The surface this nanobody covers is a patch of strands and neighbouring loops on a carboxypeptidase-like protein from Flavobacterium, with hydrophobic side chains set among charged ones. All structures and outcomes here come from computation rather than measurement.

Target: MKYFLVFFFLILLTSCDGVQEASGMIVDLETKKPLDKVAIKIAEDDLIYSDKNGYFELFRVTGFAFSNNDLTVILSKDNYETDTITIKNGDDKLIKMSRVE

Starting nanobody: EVQLLESGGGEVQPGGSLRLSCAASGFTLSDYQMSWYRQAPGKQREWVSTIVGKRLKLYAESVKGRFTISRDNAKNTLYLQMSSLRAEDTAVYYCARSSPDNPSLDPDDADVWGQGTLVTVKP

A model of the two together, with the target as the first chain:
Amino acid sequence: MKYFLVFFFLILLTSCDGVQEASGMIVDLETKKPLDKVAIKIAEDDLIYSDKNGYFELFRVTGFAFSNNDLTVILSKDNYETDTITIKNGDDKLIKMSRVE
Amino acid sequence: EVQLLESGGGEVQPGGSLRLSCAASGFTLSDYQMSWYRQAPGKQREWVSTIVGKRLKLYAESVKGRFTISRDNAKNTLYLQMSSLRAEDTAVYYCARSSPDNPSLDPDDADVWGQGTLVTVKP
Repeated sequence: MKYFLVFFFLILLTSCDGVQEASGMIVDLETKKPLDKVAIKIAEDDLIYSDKNGYFELFRVTGFAFSNNDLTVILSKDNYETDTITIKNGDDKLIKMSRVE
Repeated sequence: EVQLLESGGGEVQPGGSLRLSCAASGFTLSDYQMSWYRQAPGKQREWVSTIVGKRLKLYAESVKGRFTISRDNAKNTLYLQMSSLRAEDTAVYYCARSSPDNPSLDPDDADVWGQGTLVTVKP
């Protein structure tokens, strides 16, 4: 019976959620102007868009806190080359996108 | 009346540190995208760093890890803490406010400029 209480207590201590967060600004590589409405796909079902200033903010709660919580995102916008980047968890990034020719 | 006033420039040895200040009047700094630019003799004005909102801080690759942008909202003052200074950091440093309608990192798109403060890193 004592081992059941200790085991139950240990399960409660390991129930912490992990957090992924990142932010950034997306600009045109050549003009340096912000790019709005860039689709930012995180994992299969998460999608956000940059705002009129080219800013975005990512915040996700994961099931477990593991050592590698970097965020891999796919960036797309009409007339721009689609890009896949990795953002270190908790970091801010300036992203430069190239127009398609 | 909207104004930006830079201070804190001077001469420093390589590896030294300086803190630049930019006091704003006529507007609230925290409502705008604020940037530092620099211009070395004979060169075009180049972007150094930008701060937006509470947490977004961006740096040119040439200064990343050595320079820190920050803001004191109570004093309505923007700062650039410079460390590990090199001869190539010698320039006039300017603070600037981005246009709220068309923000960009291109210096030609900024709508308010300070007069600049000279930083000289002696060889």

Numbering runs sequentially along each chain, with no antibody scheme. Initially, the binder's CDR2 lies against target residues including M25, Y55 and D92, while its CDR3 reaches K33, N53, M25 and L94. Each trial is compared with the template, meaning the best design so far.

## Trial 1: Position 104

With S to Y at position 104, predicted engagement of the target wanes. In the template, this CDR3 serine rests against target K33. The variant cannot be placed reliably, so it is only an inference that the aromatic ring needs too much room.

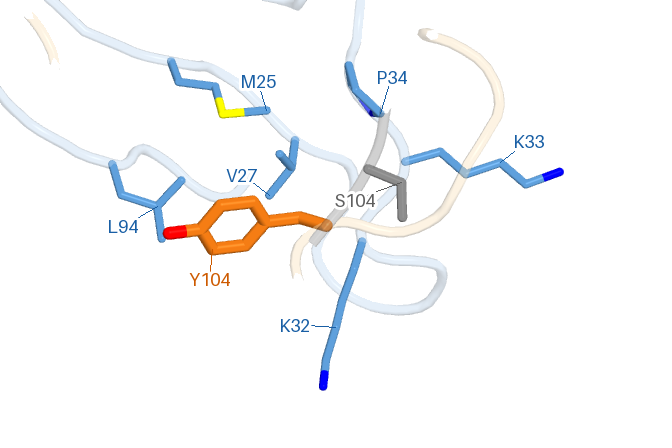
S to Y at position 104, with the old side chain gray, the new one orange and target residues, including K32, K33 and P34, blue. The close-ups each come from a single predicted structure, whose polar contacts are dashed; the description keeps to bonds found in a majority of the models.

## Trial 2: Positions 52, 55 and 104

Following V to M at position 52, R to H at 55 and S to Y at 104, predicted binding is sharply reduced. No dependable pose emerges. Histidine, being shorter and mostly neutral, is unlikely to keep binder R55's salt bridges to target E21 and E57, but the added damage could equally come from the methionine.

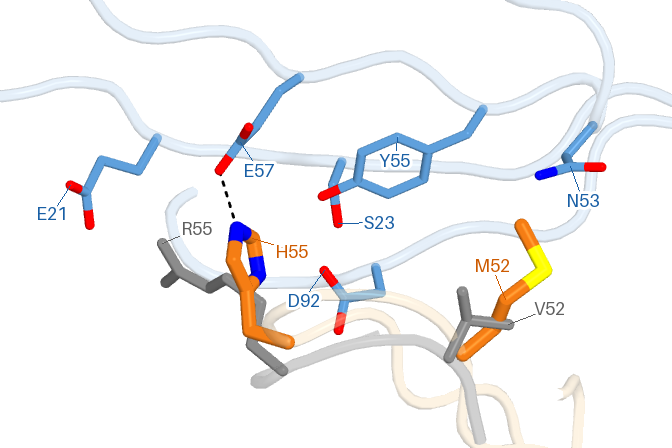
R to H at position 55 and V to M at 52, with target E21, Y55 and E57.

## Trial 3: Positions 58 and 109

If L to R at position 58 and D to S at 109 are made, binding is likely to be much poorer. Binder L58 nestles against target M25, D92, K93 and L94, while binder D109 pairs with target K33. The new geometry is uncertain, but putting charge on a greasy patch and removing a salt bridge could both hurt.

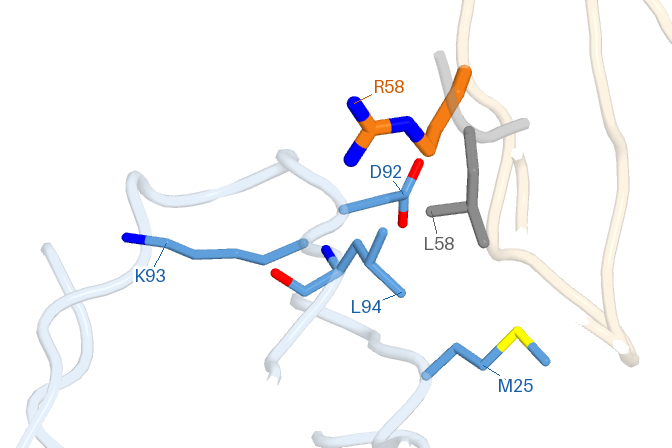
L to R at position 58, with target M25, D92, K93 and L94.

## Trial 4: Positions 52, 55 and 99

The binder is changed by V to N at position 52, R to G at 55 and S to D at 99. What follows is a predicted enhancement, and this becomes the template. Binder N52 packs against target Y55, where valine made no steady contact. The salt bridges from position 55 disappear, as does binder K57's backbone hydrogen bond to target D92, so these look dispensable. Binder D99 has no steady partner, and no single swap can take the credit.

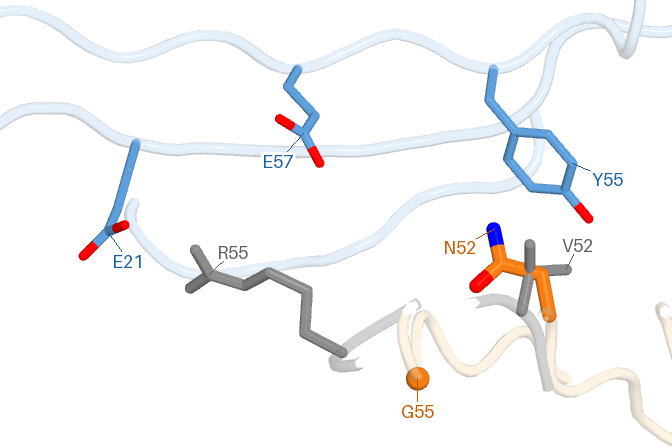
R to G at position 55 and V to N at 52, with target E21, Y55 and E57.

## Trial 5: Positions 102 and 104

Next come N to D at position 102 and S to D at 104. Predicted affinity: much worse. Binder N102 grazes target K33 and binder S104 leans on it, so acids might seem a natural match. Yet the variant has no trustworthy pose. Perhaps they repel the aspartates already in CDR3 and distort the loop.

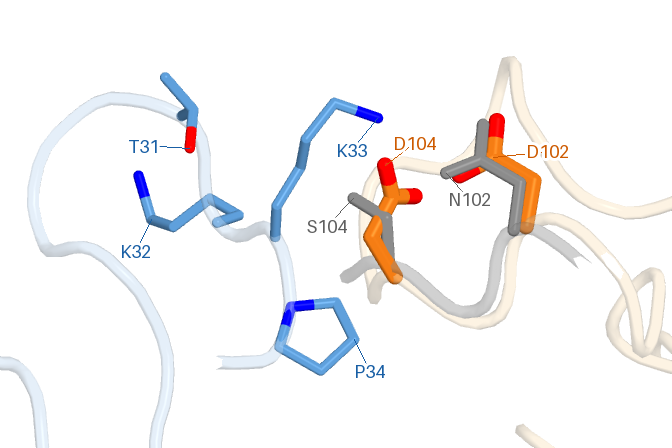
S to D at position 104 and N to D at 102, with target T31 through P34.

## Trial 6: Positions 56 and 105

With L to E at position 56 and L to W at 105, modelled engagement falls steeply. Binder L56 covers target S23, G24, Y55 and D92. Binder L105 touches target M25 and L94 and shares a backbone hydrogen bond with K32. The variant's placement is unresolved, but glutamate may be repelled by D92, and tryptophan may be too large.

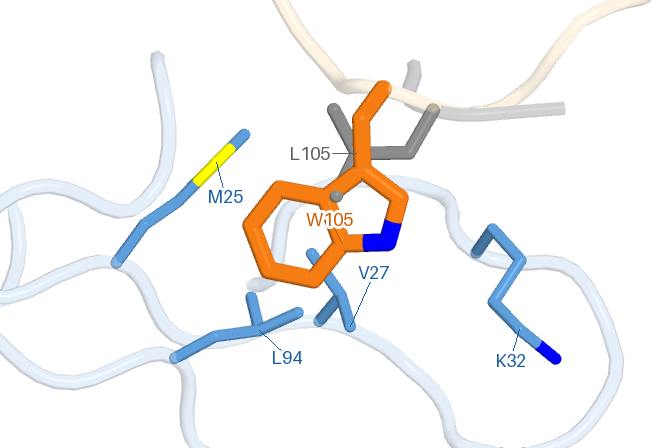
L to W at position 105, laid onto the earlier template's pose, with target M25, V27, K32 and L94.

## Trial 7: Positions 33, 57 and 105

Following Q to W at position 33, K to R at 57 and L to V at 105, computed binding is greatly reduced. The swaps replace a CDR1 glutamine hydrogen-bonded to target Y55, alter a marginal contact with target D92, and shorten the side chain reaching target M25 and L94. With no reliable structure, the cause stays open.

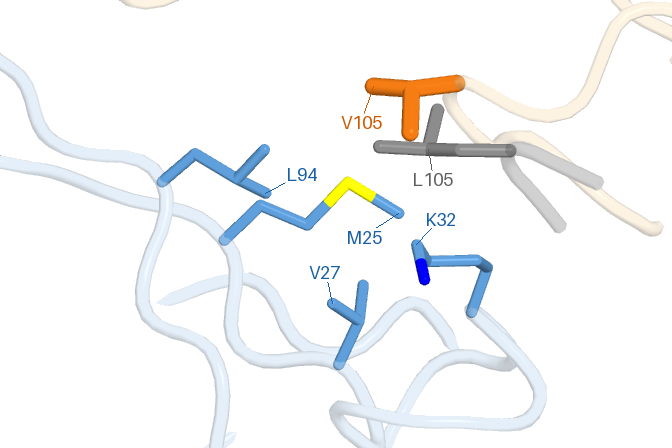
L to V at position 105, with target M25, V27, K32 and L94.

## Trial 8: Positions 52 and 105

If N to W at position 52 and L to Y at 105 are made, binding is expected to be far poorer. Binder W52 meets target N53 and Y55, while binder Y105 leaves target M25 and lies against V27, K32, L94 and K96. Other CDR3 contacts appear, but binder Q33 loses its hydrogen bond and S104 its packing. The big rings may find partners by displacing their neighbours.

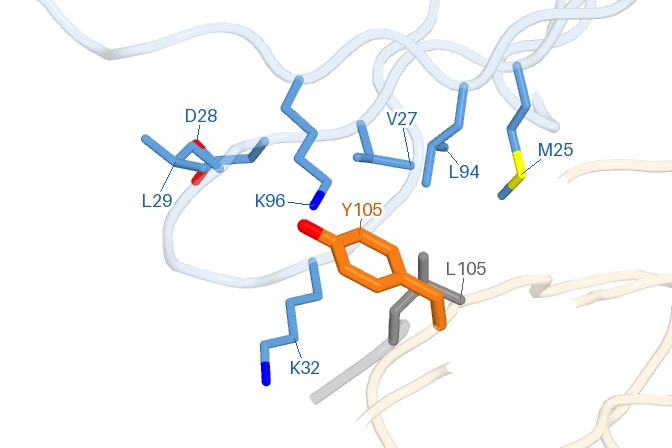
L to Y at position 105, with target M25, V27, K32, L94 and K96.

## Trial 9: Positions 33 and 52

The binder is changed by Q to F at position 33 and N to D at 52. The predicted result is severe impairment. Both original amides contact target Y55. Phenylalanine cannot keep the hydrogen bond, and aspartate would put a charge beside the ring, though the pose is too uncertain to confirm either explanation.

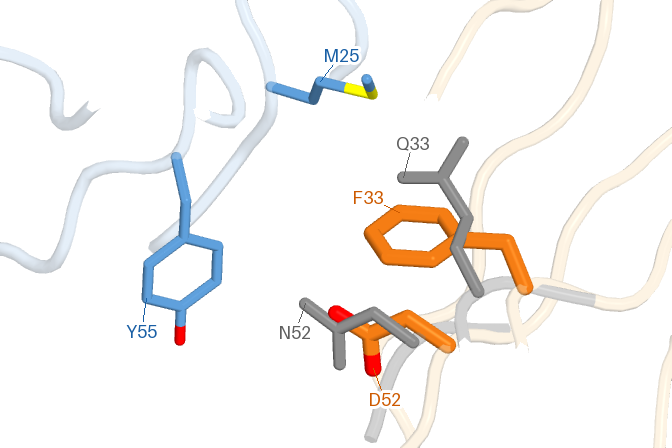
Q to F at position 33 and N to D at 52, with target M25 and Y55.

## Trial 10: Position 104

The swap is S to M at position 104. Predicted affinity: much worse. Methionine still touches target K33, and polar contacts form elsewhere with target K52, N53 and D92, but binder L105 loses its backbone hydrogen bond to target K32. Together with the tyrosine result, this suggests that a small residue here lets the two backbones approach.

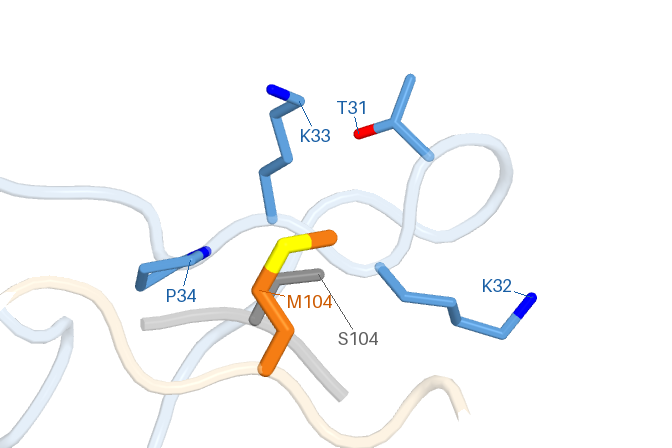
S to M at position 104, with target T31 through P34.

## Trial 11: Positions 52 and 55

With N to V at position 52 and G to R at 55, predicted engagement weakens. The restored valine packs against target Y55, the arginine now bridges to target D92, and binder K57 regains its backbone hydrogen bond. These contacts don't explain the decline. Since binder D99 stays, however, the N52 and G55 pair appears useful in its own right.

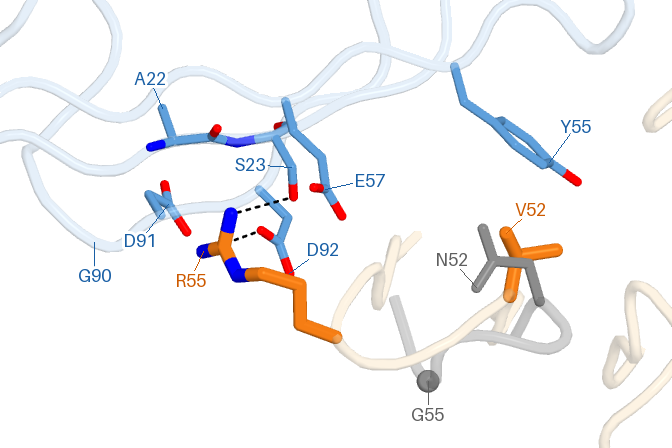
G to R at position 55 and N to V at 52, with target Y55, E57 and D92.

## Trial 12: Position 57

Following K to L at position 57, modelled binding is reduced. Either side chain only brushes target D92, so the contacts offer no clear reason. Losing a positive charge near that acid is one possibility.

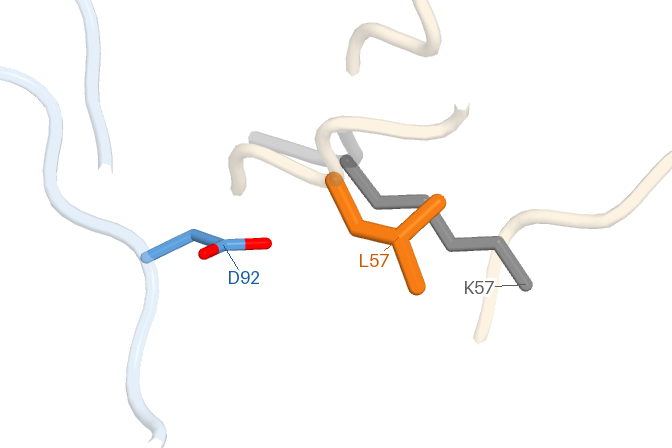
K to L at position 57, with target D92.

## Trial 13: Positions 33, 57 and 104

If Q to L at position 33, K to Y at 57 and S to E at 104 are made, expected binding is much poorer. No convincing pose is found. Beyond giving up the hydrogen bond to target Y55, the variant removes the binder's lysine and enlarges position 104, two kinds of change that have each fared poorly alone.

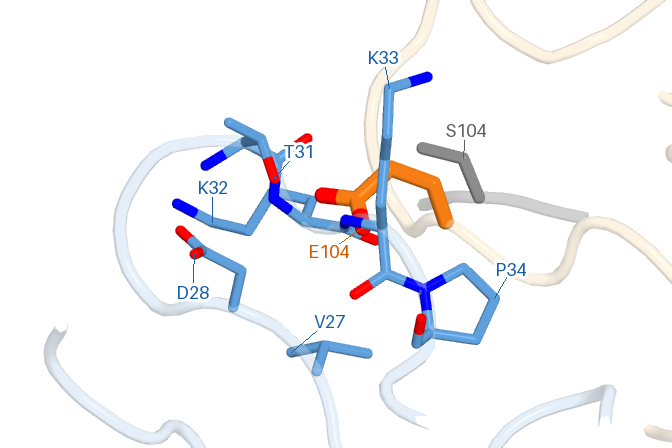
S to E at position 104, laid onto the earlier template's pose, with target T31 through P34.

## Trial 14: Positions 56 and 58

The binder is changed by L to N at position 56 and L to W at 58. What follows is a large predicted impairment. Binder N56 hydrogen-bonds to target S23 and Y55, and binder W58 spreads across the strands and bonds to target K93's backbone. Meanwhile, binder Q33 and N52 lose their hold on target Y55. The new contacts apparently cannot replace the fit of the leucines.

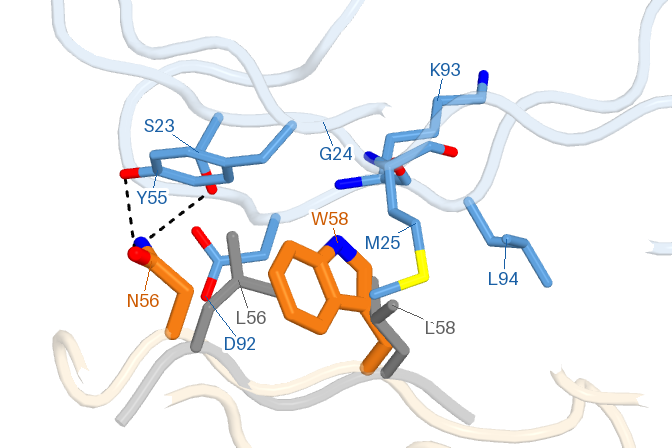
L to W at position 58 and L to N at 56, with target S23, M25, Y55 and K93.

## Trial 15: Position 33

Here the swap is Q to V at position 33. Predicted affinity: improved, making this the template. Valine gives up the hydrogen bond and only skims target Y55, but CDR3 gains. Its P100 backbone bonds to target N53, its D101 forms a salt bridge with target K52, and its P103 takes over from L105 on target M25. A compact side chain in CDR1 may give CDR3 room to settle.

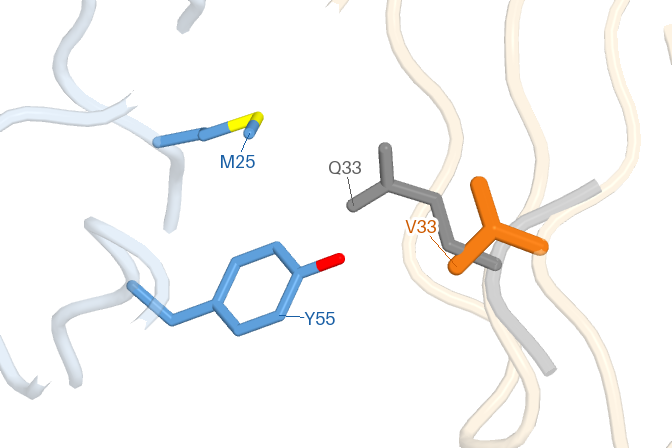
Q to V at position 33, with target M25 and Y55.

## Trial 16: Positions 53 and 106

With G to V at position 53 and D to N at 106, predicted engagement intensifies, and both swaps are kept. Binder D106 only grazes target T31, K32 and K33, whereas asparagine, which can donate a hydrogen bond, makes one to the T31 backbone. That is a plausible source of the gain, although binder V53, with no steady target contact, could help by stiffening CDR2.

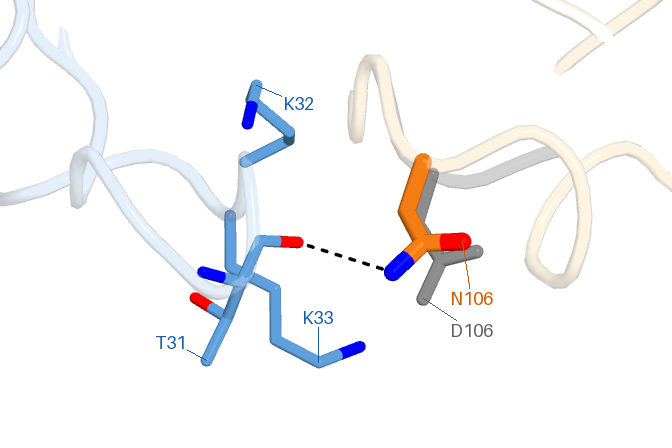
D to N at position 106, with target T31, K32 and K33.

## What the predictions favor

The best design comes from trial 16 and is predicted to bind far better than the start. It carries V33, N52, V53, G55, D99 and N106.

Final nanobody: EVQLLESGGGEVQPGGSLRLSCAASGFTLSDYVMSWYRQAPGKQREWVSTINVKGLKLYAESVKGRFTISRDNAKNTLYLQMSSLRAEDTAVYYCARSDPDNPSLNPDDADVWGQGTLVTVKP

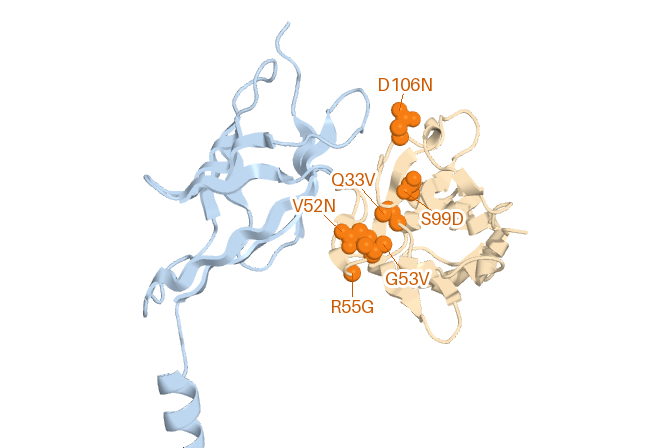
The whole final complex, with the target pale blue, the binder pale orange and side chains that differ from the start as orange spheres.

The predictions favor medium-sized hydrophobic side chains over the target's strands: binder L56 on target S23, G24, Y55 and D92, L58 on M25, K93 and L94, and L105 on V27 and L94. Binder W47, N52 and P103 complete the packing, with a compact valine preferred at position 33.

Around the target's loops, they favor well-placed polar groups. Binder D101, D109 and framework K64 pair with target K52, K33 and D91 respectively. Binder N106 and the L105 backbone hold the target's backbone at T31 and K32, with a small serine at position 104 alongside.

They disfavor enlarging binder position 104 or trading K57 for leucine. Replacing the three interface leucines or adding acids at 102 and 104 also looks risky, though that evidence comes only from combined swaps. Extra contacts alone are a poor guide, since several variants gain them and still lose predicted affinity.